Q: How does a binder cover a helical surface where leucine, valine and methionine side chains lie among glutamates and lysines? It has to bury the greasy groups without leaving the charges short of water or partners. The target here is NAD(P)H-dependent oxidoreductase subunit E from Eubacteriales, possibly just one domain of it.

Target sequence: MKRLQVQVCACNKCIMMGAMEIMENIESLKKLKVQLRLQTQIDLIMDKKICGDLSDDAAPVVIINDEVIEQATPEIVMEKIVKLTQRK

Starting minibinder, 92 residues: SDEDEILESLLELAQVAIQTGDYKLLLVIMKILIRRYRKRRRKGDDDDDEDVDEAVVALFKRVLAMVREEGVSDEVIREIEEKARELIGAAQ

Co-folded model of the target and the binder:
Amino acid sequence: MKRLQVQVCACNKCIMMGAMEIMENIESLKKLKVQLRLQTQIDLIMDKKICGDLSDDAAPVVIINDEVIEQATPEIVMEKIVKLTQRK
Amino acid sequence: SDEDEILESLLELAQVAIQTGDYKLLLVIMKILIRRYRKRRRKGDDDDDEDVDEAVVALFKRVLAMVREEGVSDEVIREIEEKARELIGAAQ
Repeated sequence: MKRLQVQVCACNKCIMMGAMEIMENIESLKKLKVQLRLQTQIDLIMDKKICGDLSDDAAPVVIINDEVIEQATPEIVMEKIVKLTQRK
Repeated sequence: SDEDEILESLLELAQVAIQTGDYKLLLVIMKILIRRYRKRRRKGDDDDDEDVDEAVVALFKRVLAMVREEGVSDEVIREIEEKARELIGAAQ
């Protein structure tokens, strides 16, 4: 079974800029796993240090496996997750 | 093609979101669909109006009708309609 790691920064700036909404959308997708026939396990990680040394302008920061997404939005993150969890 | 597979996956996700009453997720999926549908617009001219946008609007109206059948409050429906019009009418 493939695994997809999604890291959402939980620092104050990222939360203020919408990281919680991003997390909620990922949790919704995980709940629909059976109906969507997802064969990829989604590991969601929330950590205050995810954005590391990136500037405040990068918030919110999401990392999908090795890809760093700055100024993340729910639609950008969800689209990338769907691409990576296609049944191929 | 890869684009067709992504659109199919997004449409399936939208359908499941409707069936489970997850309307916040539905709006996110609709944002993605609208953006990708406009991206598929012909490189050729479309000197006419934007028939692609009309098709997206029609699809979204059908989705809203399905949402109304689920008994969602009028306030939530109105919020969904407002956001949809912003997404469709504004390439702001």

A: Each design mutates the baseline, meaning the best binder so far. All structures, and all judgments of whether binding rises, falls or holds, are computed rather than measured.

Q: If we introduce S9T/D22L/R36K, should we expect the binder to improve?

A: Yes, improvement is expected, and this becomes the baseline. In the binder's first helix, Ser9 only grazes the target, whereas Thr9 rests against target Val82 and hydrogen-bonds to Gln86. Loop residue 22 trades a hydrogen bond to target Ser28 for packing against Ser28 and Lys31. In the second helix, Lys36 keeps arginine's salt bridge to target Glu79 without its closeness to the like-charged Lys83. Better packing and less repulsion may both help, but no mutation is isolated.

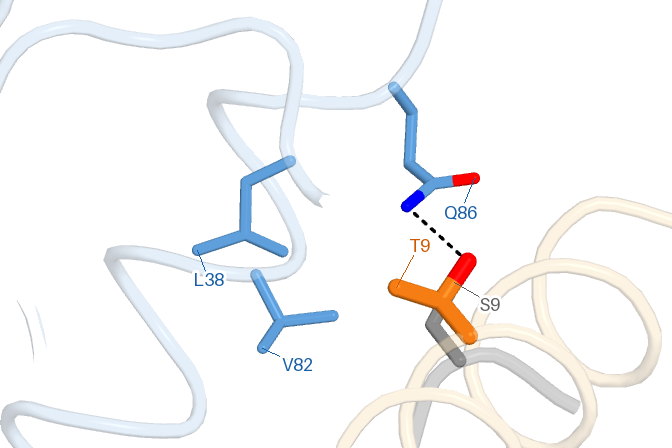
S9T with target Leu38, Val82 and Gln86, showing the old side chain in gray, the new in orange and the target's residues in blue. In every panel, a dashed line is a polar contact in that particular model; the text counts only contacts that most of the models share.

Q: True or false: K31R would cost the binder some of its binding.

A: False; it gains a great deal of predicted binding, and the mutation is kept. At this second-helix position, both lysine and arginine lie against target Glu75 and form a salt bridge with it. Arginine's broad guanidinium group may engage the carboxylate better, though the contacts alone don't explain the gain.

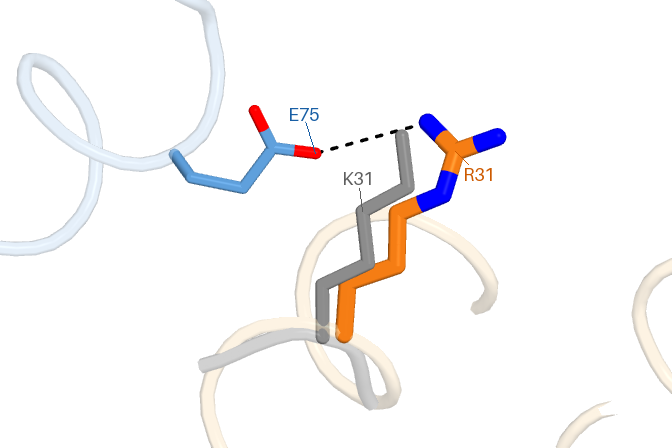
K31R beside target Glu75.

Q: Is the effect of D2E/V16A on affinity enhancing, neutral or detrimental?

A: Enhancing, by prediction, so both first-helix mutations carry forward. Glu2 brushes target Arg87, where Asp2 has no lasting contact. Position 16 switches from target Lys33 to Leu32, while binder Thr9, Leu10 and Leu13 pick up target Leu38, Val82 and Leu29, respectively. Some other contacts disappear, including a salt bridge to target Glu24. The smaller alanine may let the helix settle differently, but the credit can't be divided.

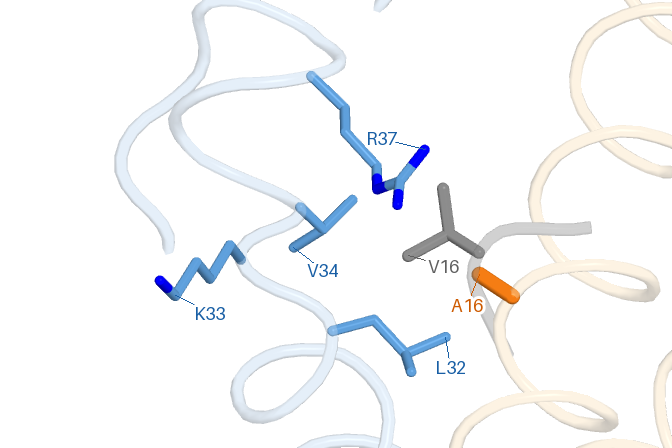
V16A with target Leu32, Lys33, Val34 and Arg37.

Q: Give a verdict on I32A: tighter, looser or the same?

A: Much looser in the model, so the baseline stands. Ile32, in the binder's second helix, touches target Glu75 and Met78; alanine reaches only Glu75. Binder Val28 gains contact with target Met78, but apparently can't replace the missing hydrophobic bulk.

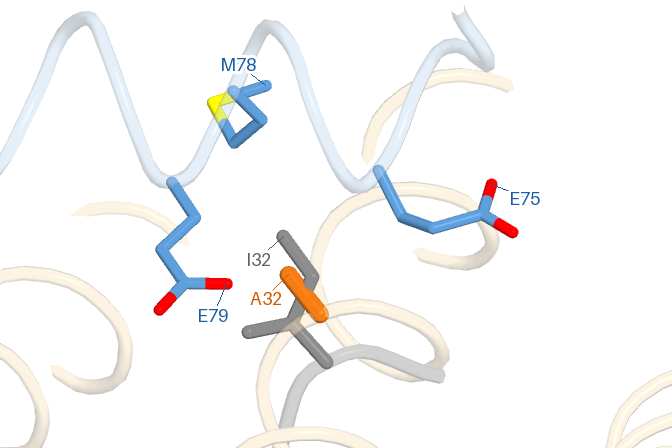
I32A with target Glu75, Met78 and Glu79.

Q: Should we expect improvement from I32A/K39S/D53R?

A: No, expect a steep decline. Binder position 32 again loses target Met78, while positions 39 and 53, in the second and third helices, have no stable target contact before or after. I32A alone could account for the drop.

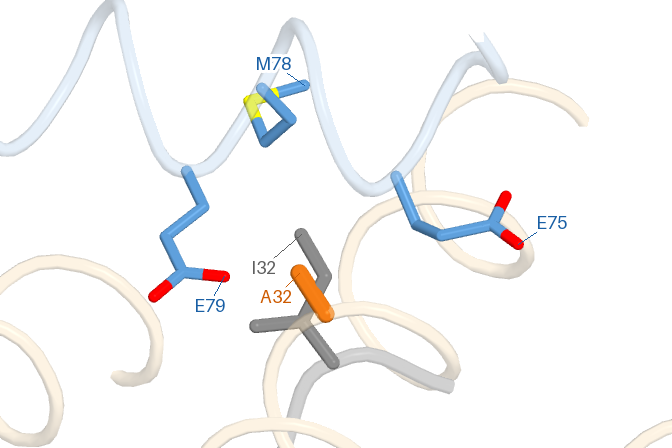
The I32A mutation of this design, beside target Glu75, Met78 and Glu79.

Q: True or false: D4E would weaken binding.

A: False; predicted binding is retained, though the mutation isn't adopted. This first-helix residue keeps its charge and engages the target in neither form. Binder Thr9 loses target Leu38, suggesting that this contact is dispensable.

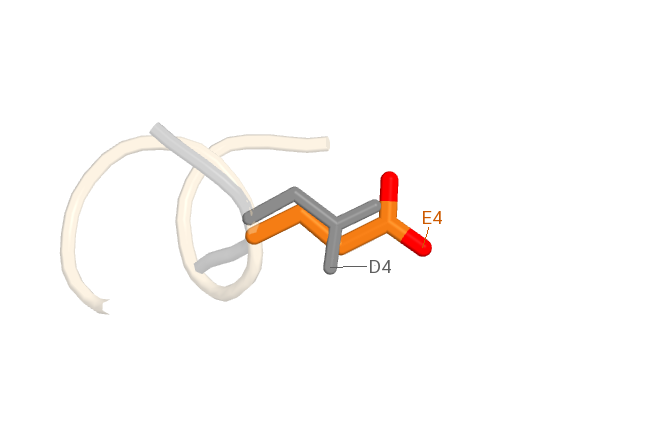
D4E, with no target residue close enough to draw.

Q: How would you classify T20E/I32A?

A: Strongly detrimental to computed affinity. In the binder's first helix, Glu20 leans on target Leu32 just as threonine does, while Ala32 loses target Met78. Binder Val28 and Ile29 both reach that methionine without rescuing the design. The separate effect of T20E is unknown.

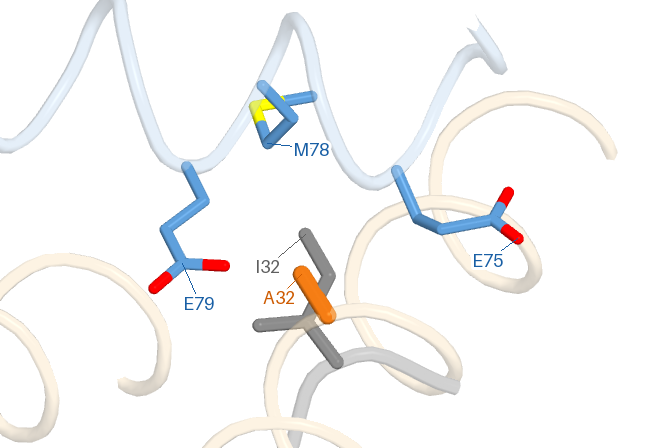
I32A shown against target Glu75, Met78 and Glu79.

Q: Tighter, looser or the same with Q92N?

A: About the same, as modelled, and the baseline stays. The binder's last residue has no persistent target partner with either amide, so shortening it plausibly matters little.

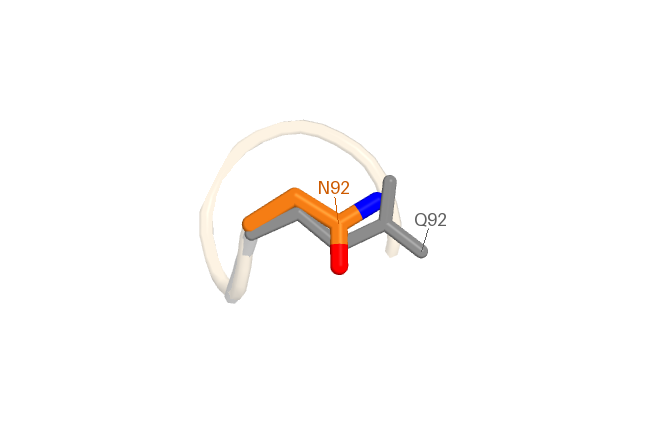
Q92N, with no target residue within drawing range.

Q: Would L27I improve the binder?

A: No, expect a large decline. Neither side chain at this second-helix position holds a target contact, so the contacts offer no explanation. Isoleucine branches nearer the backbone and might disturb the binder's own packing.

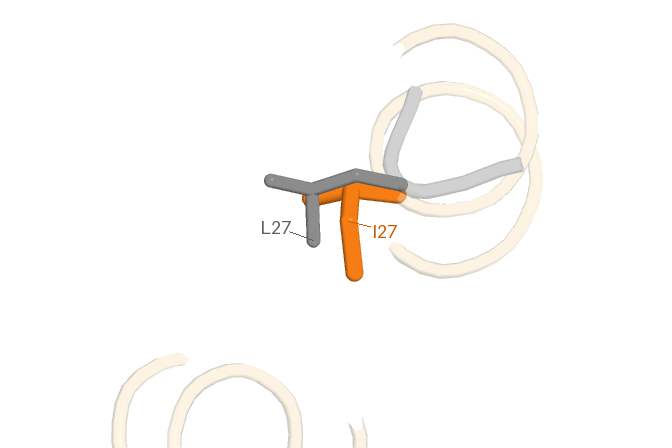
L27I, with no target residue near enough to show.

Q: True or false: K39S/A55E/G89A would cost some binding.

A: True, much of the predicted binding is lost. These positions, in the binder's second, third and fourth helices, form no lasting target contacts in either version. Neither the cause nor the mutation responsible is evident.

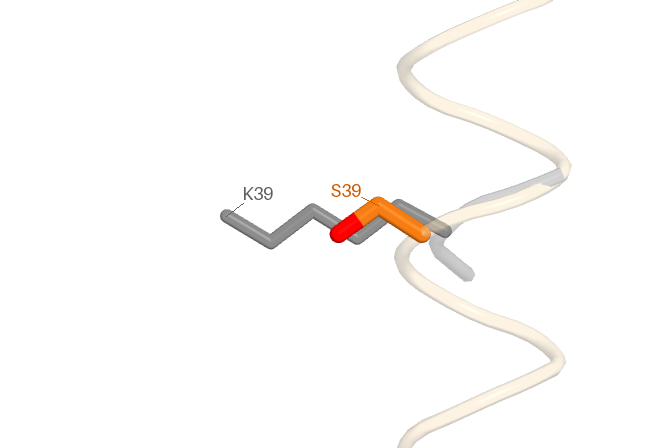
K39S, with no target residue close enough to appear.

Q: Is K83L enhancing, neutral or detrimental?

A: Neutral by prediction, and not carried forward. Binder position 83, in the fourth helix, has no regular partner on the target as either lysine or leucine.

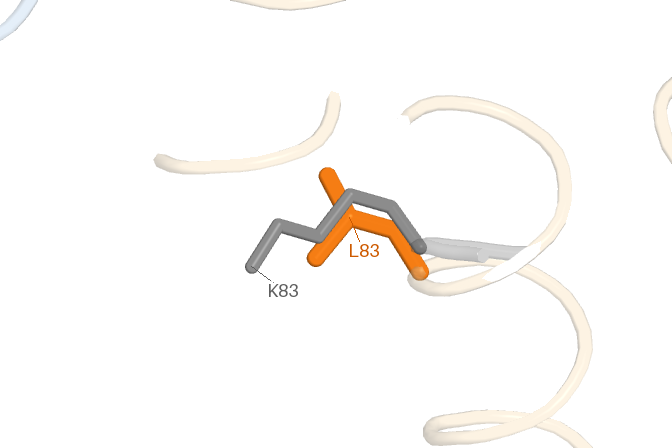
K83L, with the target too distant to draw.

Q: What is the verdict on D49S/E81L/E82R?

A: Far looser, computationally. Binder loop residue 49 and fourth-helix residues 81 and 82 stay off the interface, so contacts don't account for it. Replacing three acidic groups makes the binder more positive, which might affect its fold or long-range electrostatics.

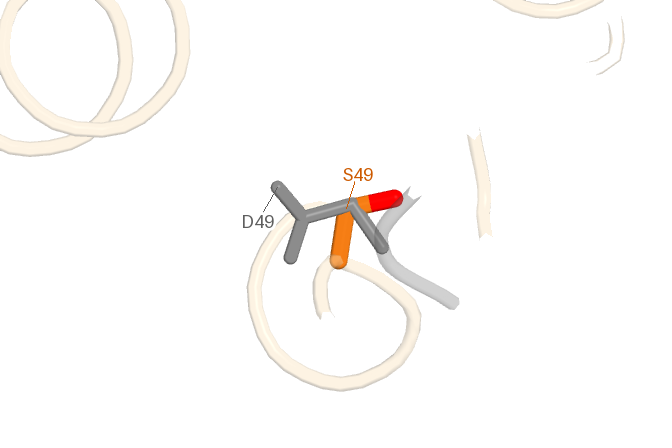
D49S, with no target residue in drawing range.

Q: Should we expect a gain from D47E?

A: No, expect no meaningful change, and the baseline holds. This binder loop residue remains acidic and still lacks a stable target contact.

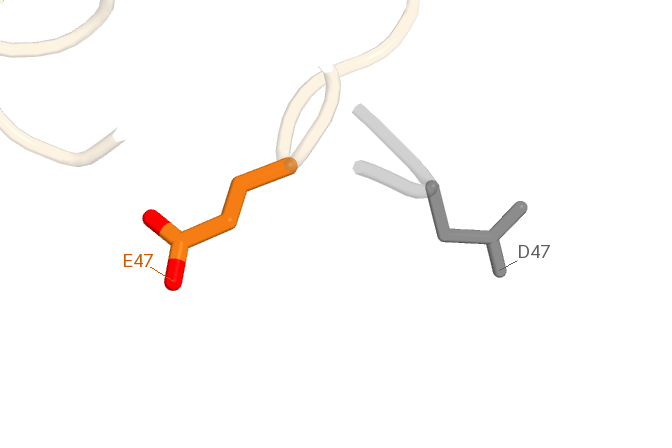
D47E, with the old binder laid onto the new pose and no target residue near enough to draw.

Q: True or false: K36I would give up some binding.

A: True, and the predicted loss is large. Binder Lys36 lies along target Glu79 and pairs with its charge; isoleucine keeps neither interaction. A long, positive side chain seems to suit this spot, consistent with the original arginine also making the bridge.

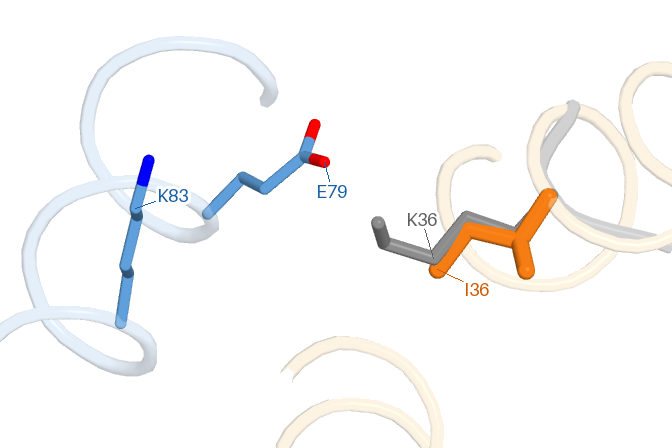
K36I with target Glu79 and Lys83.

Q: How does V28K classify?

A: Strongly detrimental to modelled affinity. Val28, in the binder's second helix, nestles against target Asn25, Pro74 and Glu75. Lysine keeps the first two and adds a salt bridge to target Glu21, but loses Glu75. The new bridge probably can't repay the cost of putting a long, charged group where a compact, nonpolar one fits.

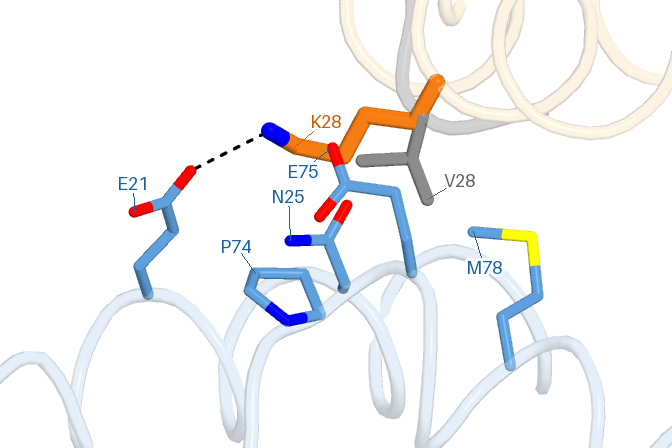
V28K with target Glu21, Asn25, Pro74, Glu75 and Met78.

Q: Tighter, looser or the same with I29L/I32A?

A: Much looser, by prediction. In the binder's second helix, Leu29 gains a contact with target Met78 that the baseline's Ile29 lacks, while Ala32 loses its own. Every design containing I32A falls sharply, suggesting that neighbors touching the methionine are no substitute for Ile32.

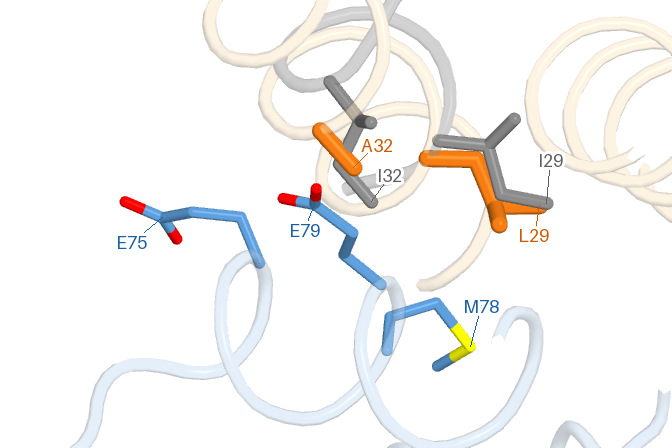
I29L/I32A with target Glu75, Met78 and Glu79.

Q: Which design comes out best overall?

A: The one carrying D2E/S9T/V16A/D22L/K31R/R36K, which has a confidently modelled interface and is predicted to bind far better than the start.

Final sequence: SEEDEILETLLELAQAAIQTGLYKLLLVIMRILIRKYRKRRRKGDDDDDEDVDEAVVALFKRVLAMVREEGVSDEVIREIEEKARELIGAAQ

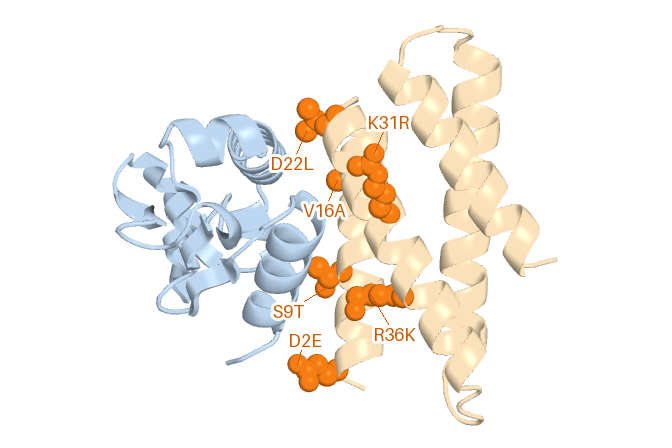
The whole final complex, with the target pale blue, the binder pale orange and side chains that differ from the start as orange spheres.

Q: What does this target want from a binder?

A: The predictions favor hydrophobic packing bordered by positive charges. Binder Ile6, Leu10 and Leu13 cover target Lys83, Val82 and Leu29, while binder Thr9 adds a hydrogen bond to target Gln86. Binder Ala16, Thr20, Leu22 and Leu25 gather around target Leu32, though the mutations at 9, 16 and 22 are supported only in combinations.

The clearest preferences lie on the binder's second helix: compact, nonpolar Val28 against target Pro74, bulky Ile32 against target Met78, Arg31 for target Glu75, and Lys36, alongside Arg35, for target Glu79. The predictions argue against shrinking binder residue 32 to alanine, putting lysine at 28 or replacing the charge at 36 with isoleucine. They also favor keeping binder Leu27 and treating positions outside the interface with care, since some mutations there are tolerated and others are costly.